Q: The target is L-fuculose phosphate aldolase: MWQEISRIGGKLVQGGLVESHFGNISVRMGDKMLITRSGSALDELTSEKIVEVDVHGACALDVIASSETVVHRAIYNSTSAFAIVHAHCPYAVTMSLLQGEGCISPLDSEGRYFLGDIPIVQGGIGSAELAVDLAKVLTVHKAAIVHGHGTFAIGRVLDEAYVLTTQVEHSCRIKYLHDLMCK

The starting minibinder is: SPRFLGGLPADEAQRALREAIAFYERNRRELEDDDGPIARNIKRNDDAGIALFKRNLREVQAAAQ

Structure prediction before any mutation:
Amino acid sequence: MWQEISRIGGKLVQGGLVESHFGNISVRMGDKMLITRSGSALDELTSEKIVEVDVHGACALDVIASSETVVHRAIYNSTSAFAIVHAHCPYAVTMSLLQGEGCISPLDSEGRYFLGDIPIVQGGIGSAELAVDLAKVLTVHKAAIVHGHGTFAIGRVLDEAYVLTTQVEHSCRIKYLHDLMCK
Amino acid sequence: SPRFLGGLPADEAQRALREAIAFYERNRRELEDDDGPIARNIKRNDDAGIALFKRNLREVQAAAQ
């Protein structure tokens, strides 16, 4: 399983979906999840950069897991997700800053069909308040943008969460370019 | 020399545990006034985690002496 997380991290970077090389990825396996280690670049994920932690509560290895482990855990405990992708997608981040709050409504047909409205969530990185609010919106949405921070997308498999991440960034890019030319 | 938390030496493990305790205590305080079901679950997990990390810290300290 760590190889699939590593491949998806590489695809996010190689596909130009993230330029900072940073984010975090997790996959649920029953009562456990595999999550990327704190400080790891998504295109440099090796087996020691992936940490196994408990889904239902804190465990000893939380100390080396992603600083956003509490957010991933809250999402898994509140949704039927089996995979989470968090990426610092530049057009998604930009649109969240320009709009401030509410939802991004995709203009492209694929965004409207696969995502619908994309909620913007407030809160500091790794904060408990972010974990609560993000988990709540992801009970009814497939993806969300944390204001000024990045995207969170969920899926029943890792590839689904990846595809939804690409769709958020694509839809936000189209909306940005459209609004620039028309407004 | 004994290893902890998946391969850390004792001094690094103690530092990481102290940082985790501080992080989870802050997390717990942030939700003190939120009684929603998601927040209640997080607070319960925070309380259990803090207790676990404090016990692990004592065990590492004892093993390092």
């Amino acid at each position: 399983m760590w190889q699939e997380i590593s491949r998806i991290g590489g695809k996010l970077v190689q596909g130009g979906l993230v330029e900072s090389h940073f984010g975090n990825i997790s996959v649920r396996m029953g009562d456990k999840m595999l999550i990327t280690r704190s400080g790891s670049a998504l295109d440099e994920l090796t087996s020691e950069k992936i940490v196994e932690v408990d889904v239902h509560g804190a465990c000893a290895l939380d100390v080396i897991a992603s600083s956003e482990t509490v957010v991933h855990r809250a999402i898994y405990n509140s949704t039927s997700a089996f995979a989470i992708v968090h990426a610092h997608c530049p057009y998604a981040v930009t649109m969240s800053l320009l709009q401030g709050e509410g939802c991004i409504s995709p203009l492209d047909s694929e965004g409207r069909y696969f995502l619908g409205d994309i909620p913007i969530v407030q809160g500091g990185i790794g904060s408990a308040e972010l974990a609560v609010d993000l988990a709540k919106v992801l009970t009814v949405h497939k993806a969300a943008i944390v204001h000024g921070h990045g995207t969170f997308a969920i899926g029943r498999v890792l590839d689904e969460a990846y595809v939804l991440t690409t769709q958020v960034e694509h839809s936000c890019r189209i909306k940005y370019l459209h609004d620039l030319m028309c407004k | 020399s004994p290893r902890f938390l998946g391969g850390l030496p004792a001094d690094e493990a103690q530092r990481a545990l102290r940082e985790a305790i501080a992080f989870y205590e802050r997390n717990r305080r942030e939700l003190e006034d939120d009684d929603g079901p998601i927040a209640r679950n997080i607070k319960r997990n925070d309380d259990a985690g803090i207790a676990l990390f404090k016990r692990n810290l004592r065990e590492v300290q004892a093993a390092a002496q």

All structures here are predictions, and every verdict on binding is computed from them rather than measured.

Binder Glu30 hydrogen-bonds to the backbone of target Ala128, and binder Ile38 rests on target Val132, Ala135 and Lys136. Hypothetically, would glutamate 30 to asparagine plus isoleucine 38 to leucine make binding worse or better?

A: Far worse, by prediction. No reliable complex emerges, so neither substitution can be singled out.

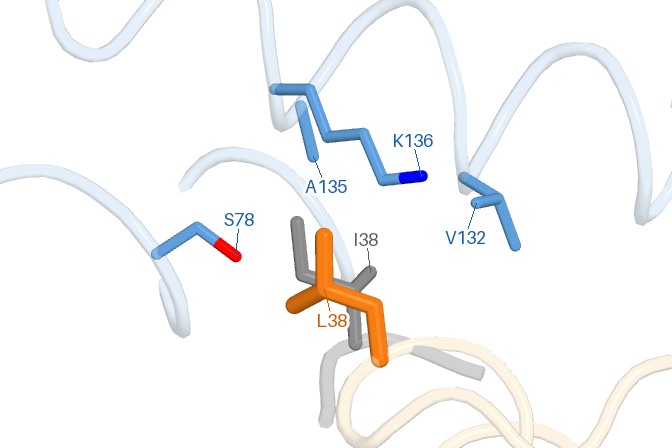
Isoleucine 38 to leucine near target Val132, Ala135 and Lys136, with the old side chain gray, the new orange and target residues blue. In every panel, a dashed line is a polar contact in that particular model; only those that persist from model to model count as bonds in the text.

Q: Binder Ala20 touches target Val63, while binder Asn41 grazes target Asn77. Should alanine 20 to serine and asparagine 41 to phenylalanine go into affinity maturation?

A: Yes; they boost predicted binding, making this mutant the current lead. Ser20 keeps the same contact, while Phe41, on the second helix, lies against target His56, Arg73 and Asn77. The ring probably covers surface that asparagine leaves open, though its effect is not isolated.

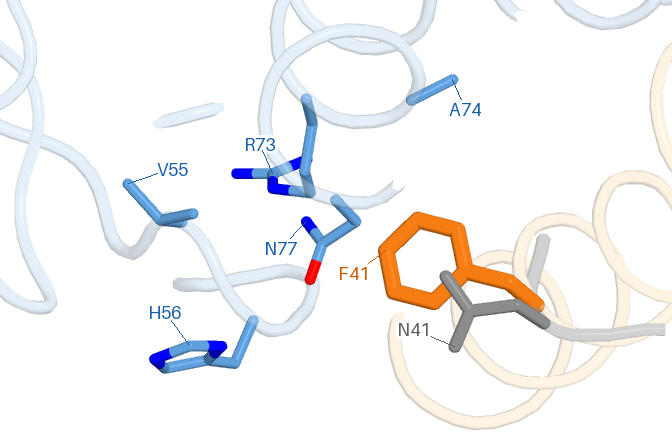
Asparagine 41 to phenylalanine near target His56, Arg73 and Asn77.

Q: Explain what glutamate 30 to threonine with alanine 39 to methionine does. Glu30 bonds to target Ala128, and Ala39 skims target Val132.

A: The pair sharply impairs modelled binding. Met39 settles against Val132, but Thr30 loses the backbone bond, and binder Ile42 leaves target Ala74. Threonine may be too short, or methionine may disturb the nearby packing.

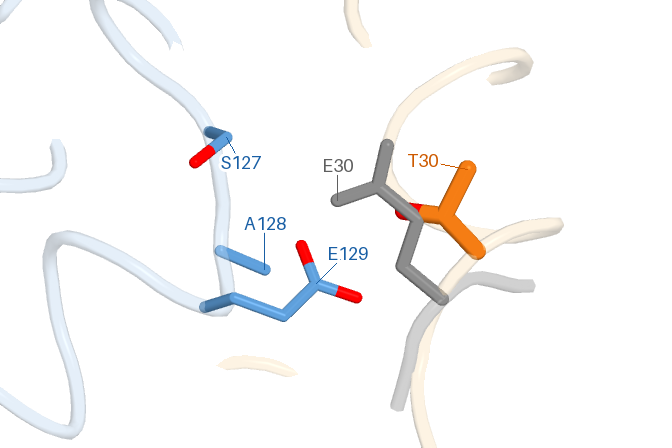
Glutamate 30 to threonine near target Ser127, Ala128 and Glu129.

Q: Binder Ile38 sits on the target's Val132 patch, and binder Phe53 on target Asp62 and Val63. True or false: isoleucine 38 to glutamine with phenylalanine 53 to methionine would outperform the current lead.

A: False; it is predicted to underperform badly, with no dependable placement on the target. A polar amide may suit that greasy patch poorly, and methionine lacks the ring's flat face.

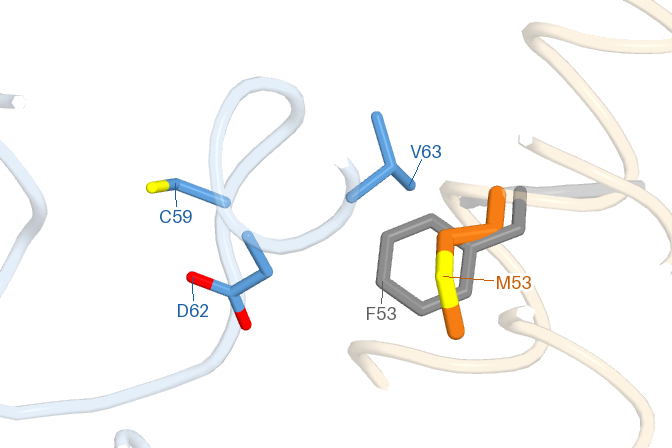
Phenylalanine 53 to methionine, overlaid on the earlier pose, near target Asp62 and Val63.

Q: Is the mutant with isoleucine 38 to threonine and leucine 52 to histidine predicted to bind more strongly? Ile38 covers that same patch, and Leu52 meets target Cys59.

A: No, it appears far weaker, and its position is uncertain. Both substitutions make nonpolar contacts on the second helix more polar, plausibly making burial less favorable.

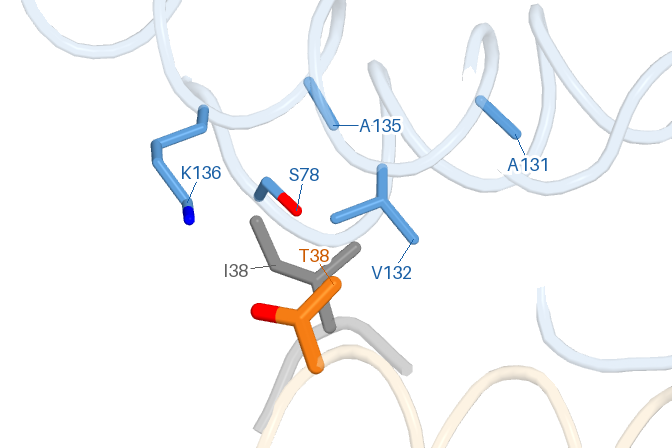
Isoleucine 38 to threonine, overlaid on the earlier pose, near target Val132, Ala135 and Lys136.

Q: On the binder's first helix, Leu17 brushes target Val63, and Leu31 contacts target Ala128 and Val132. Would leucine 17 to aspartate plus leucine 31 to phenylalanine be worse or better?

A: Much worse in the prediction, which gives no trustworthy arrangement. Aspartate may destabilize the helix, or phenylalanine may crowd its site.

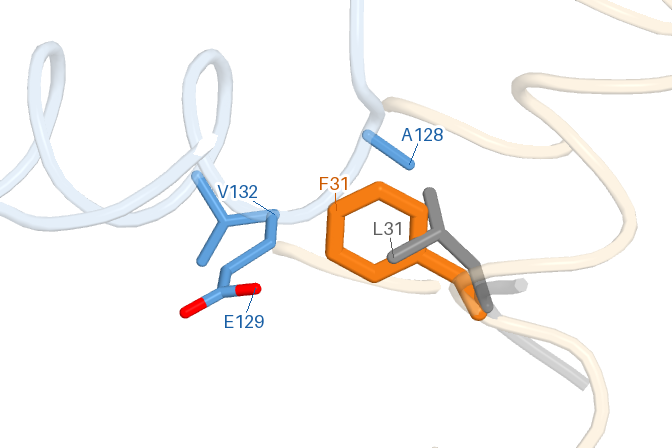
Leucine 31 to phenylalanine, overlaid on the earlier pose, near target Ala128, Glu129 and Val132.

Q: Should tyrosine 24 to tryptophan, aspartate 34 to asparagine and asparagine 45 to threonine go forward? Tyr24 hydrogen-bonds to target Asp62, and loop residue Asp34 grazes target Val132. Asn45 lies on target Gly57 and Ala58, bonding to the latter's backbone and to target Arg73.

A: Yes; computed binding improves, and all three join the current lead. Trp24 rests on Ala58 and Asp62, Asn34 still only grazes Val132, and Thr45 keeps the packing without the hydrogen bonds. Broader nonpolar contact may outweigh the lost bonds, but the credit cannot be divided.

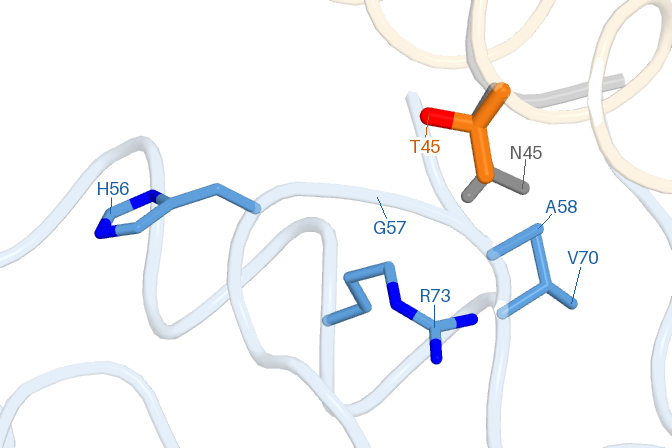
Asparagine 45 to threonine near target Gly57, Ala58 and Arg73.

Q: Binder Glu30 now bonds to the backbone of target Ala128 and Glu129, close to the latter's negative charge. Binder Leu31 touches both, plus target Val132. What does glutamate 30 to lysine with leucine 31 to glutamate do?

A: It severely impairs predicted binding, leaving no credible complex. Lysine might relieve the repulsion, but it cannot accept backbone hydrogen bonds, and Glu31 would put charge on a largely nonpolar spot.

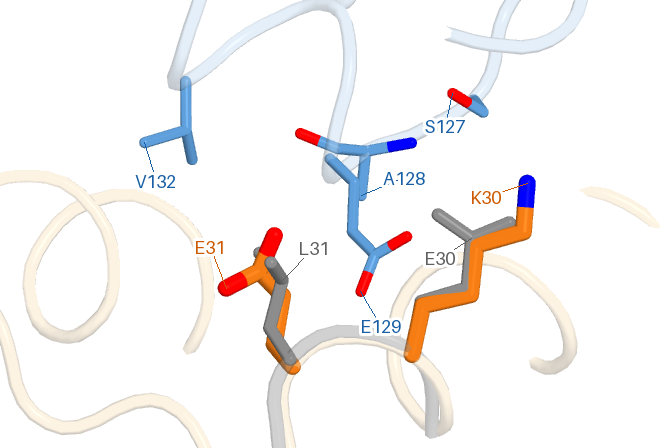
Glutamate 30 to lysine and leucine 31 to glutamate, overlaid on the earlier pose, near target Ala128 and Glu129.

Q: True or false: alanine 16 to proline, isoleucine 38 to alanine and leucine 52 to phenylalanine would beat the current lead. Ala16 skims target Val63, Ile38 covers the target's Val132 patch, and Leu52 meets target Cys59.

A: False; the mutant is expected to fall far short, and its docking is unresolved. Proline could kink the first helix, alanine could leave a gap, and phenylalanine might not fit.

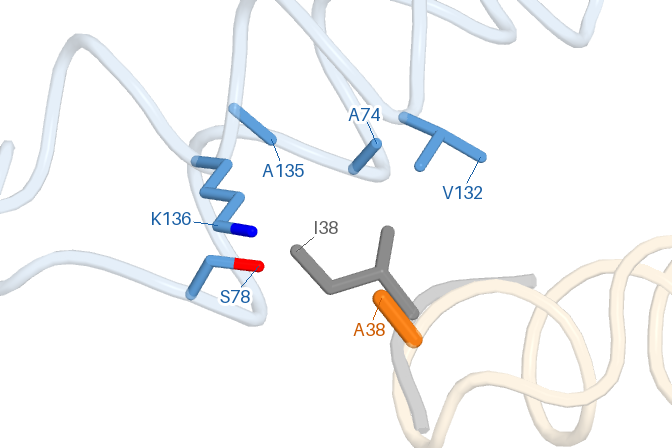
Isoleucine 38 to alanine, overlaid on the earlier pose, near target Val132, Ala135 and Lys136.

Q: Leu5, in a binder loop, touches target Ala60 and Val63, which binder Ala16 just reaches. Is leucine 5 to tyrosine with alanine 16 to glycine predicted to strengthen binding?

A: No, it looks much weaker, with no convincing bound structure. Tyrosine may be too bulky here, and glycine tends to loosen helices.

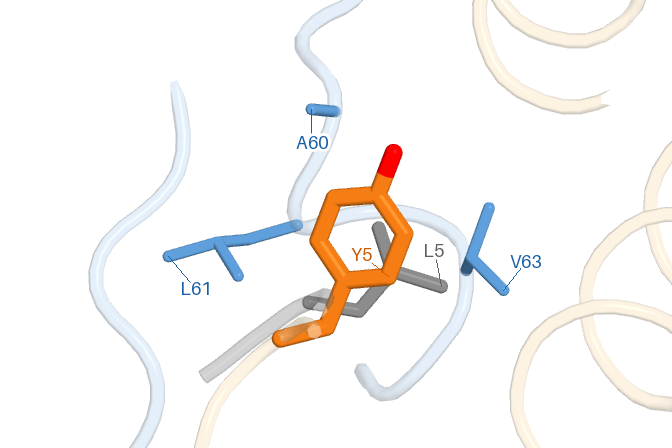
Leucine 5 to tyrosine, overlaid on the earlier pose, near target Ala60, Leu61 and Val63.

Q: Binder Phe41 lies against target His56, Arg73 and Asn77, and binder Thr45 against target Gly57 and Ala58. Would phenylalanine 41 to glutamate plus threonine 45 to glutamate be worse or better?

A: Far worse, as modelled, and the binder cannot be placed reliably. Any attraction to Arg73 apparently fails to compensate for replacing close packing with two charges.

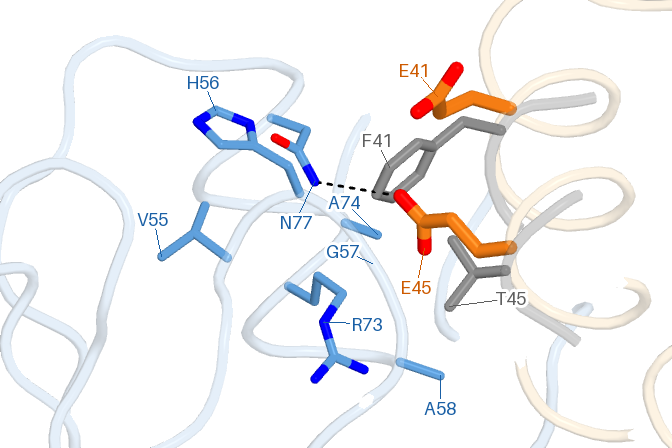
Phenylalanine 41 to glutamate and threonine 45 to glutamate near target His56, Ala58 and Arg73.

Q: Binder Asp46 has no consistent target contact, and binder Ala48 brushes target Ala58. Do aspartate 46 to leucine and alanine 48 to glutamate belong in the maturation round?

A: Yes; predicted binding rises, and this mutant becomes the current lead. Leu46 only skims target Ala128, and Glu48 target Gly57 and Ala58, which hardly explains the gain. The effect may be indirect, since binder Asn27 gains contact with target Ser127 and a bond to the Ala128 backbone.

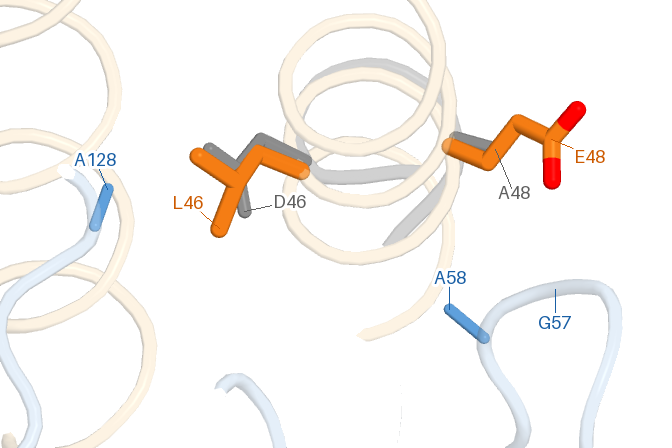
Aspartate 46 to leucine and alanine 48 to glutamate near target Gly57, Ala58 and Ala128.

Q: Explain the effect of leucine 31 to valine with isoleucine 42 to tyrosine. Leu31 contacts target Ala128, Glu129 and Val132, while Ile42 sits among target Ala74, Ala131 and Val132.

A: Computed binding drops steeply. Val31 reaches only Ala128, and Tyr42 meets target Val70 and Ala131. Both lose Val132, suggesting that valine is too short, tyrosine too large, or both.

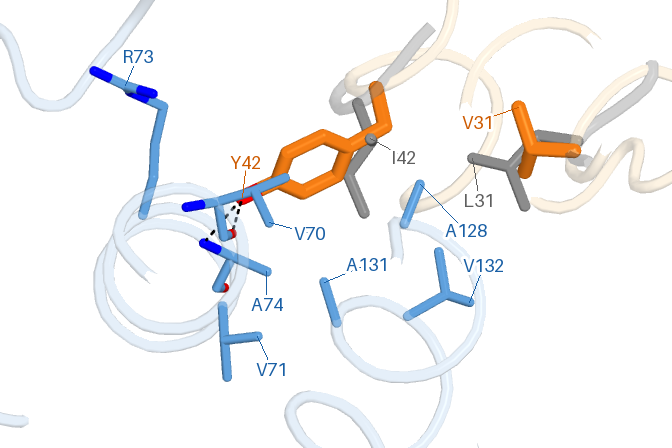
Leucine 31 to valine and isoleucine 42 to tyrosine near target Val70, Ala128, Ala131 and Val132.

Q: Binder Gly6 grazes target Leu61, and binder Phe53 covers target Asp62 and Val63. True or false: glycine 6 to alanine with phenylalanine 53 to leucine would outperform the current lead.

A: False; it is predicted to trail by a wide margin. Ala6 makes no stable contact, and Leu53 keeps only Val63. Binder Phe4 gains target Ile64, but binder Leu5 loses target Ala60 and Val63. The loop may need glycine's flexibility, or the smaller Leu53 may support this region less well.

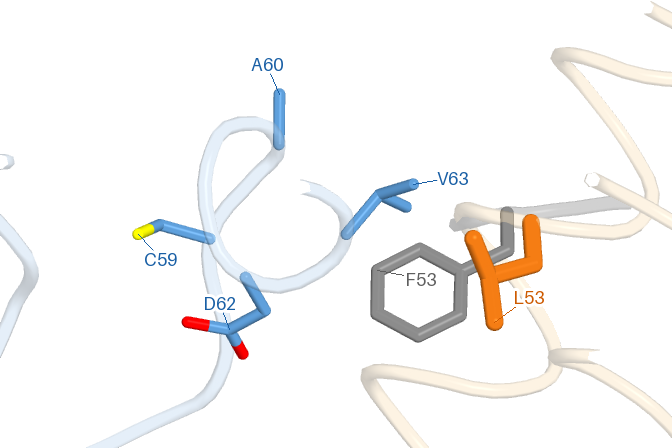
Phenylalanine 53 to leucine near target Asp62 and Val63.

Q: Is stronger binding predicted for phenylalanine 41 to glutamate with isoleucine 42 to alanine? Phe41 contacts target His56, Arg73 and Asn77, and Ile42 target Ala74, Ala131 and Val132.

A: No, it appears far weaker, without a well-defined complex. Removing two adjacent large hydrophobic side chains probably hollows out the interface.

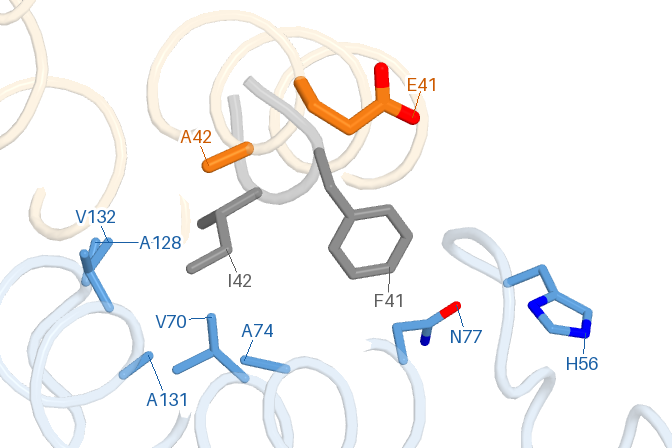
Phenylalanine 41 to glutamate and isoleucine 42 to alanine, overlaid on the earlier pose, near target His56, Ala74 and Ala131.

Q: Binder Trp24 rests on target Ala58 and Asp62. Binder Asn27 lies along target Ser127 and Ala128, bonding to the target backbone at Gly126 and Ala128. Would tryptophan 24 to arginine plus asparagine 27 to methionine be worse or better?

A: Neither; predicted binding is about the same, so the current lead stays. Arg24 scarcely reaches Asp62, while Met27 nestles against target Val70 and Ala128. New nonpolar contact may offset the lost ring and hydrogen bonds.

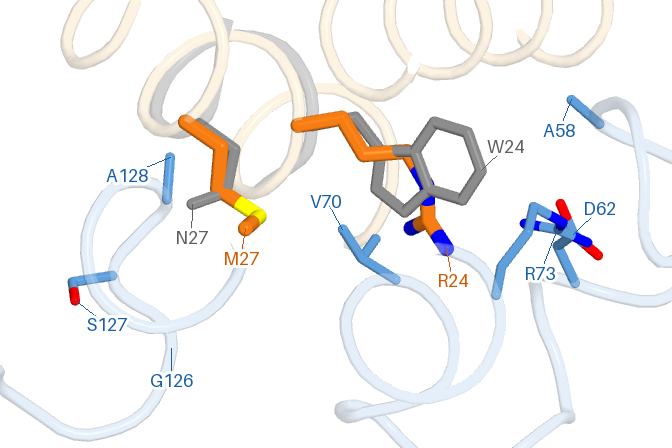
Tryptophan 24 to arginine and asparagine 27 to methionine near target Asp62, Val70 and Ala128.

Q: Which design comes out best overall?

A: The binder carrying Ser20, Trp24, Asn34, Phe41, Thr45, Leu46 and Glu48. Its interface is confidently modelled, and it is predicted to bind far better than the start: SPRFLGGLPADEAQRALRESIAFWERNRRELEDNDGPIARFIKRTLDEGIALFKRNLREVQAAAQ

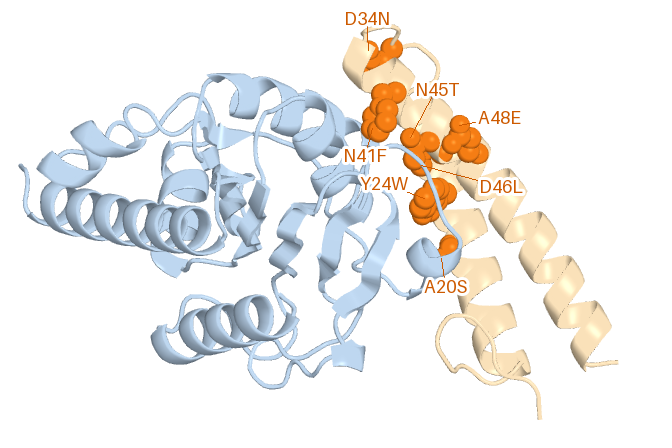
The final complex, with the target pale blue, the binder pale orange and side chains that differ from the start as orange spheres.

Q: What does this target want from a binder?

A: The predictions favor closely fitted nonpolar side chains: binder Leu31, Ile38 and Ile42 around target Val132, and an aromatic ring at binder position 41 against target His56, Arg73 and Asn77. They also favor keeping binder Leu5, Leu52 and Phe53 along the target stretch from Cys59 to Val63, compact Thr45 beside target Gly57, and Glu30 near target Ala128 and Glu129. Binder positions 24 and 27 tolerate at least one different pairing.

They disfavor shrinking or enlarging the aliphatic anchors, making them polar, putting a negative charge at position 41, or placing proline or glycine in the first helix. Because every mutant combines substitutions, each preference at a single position remains an inference.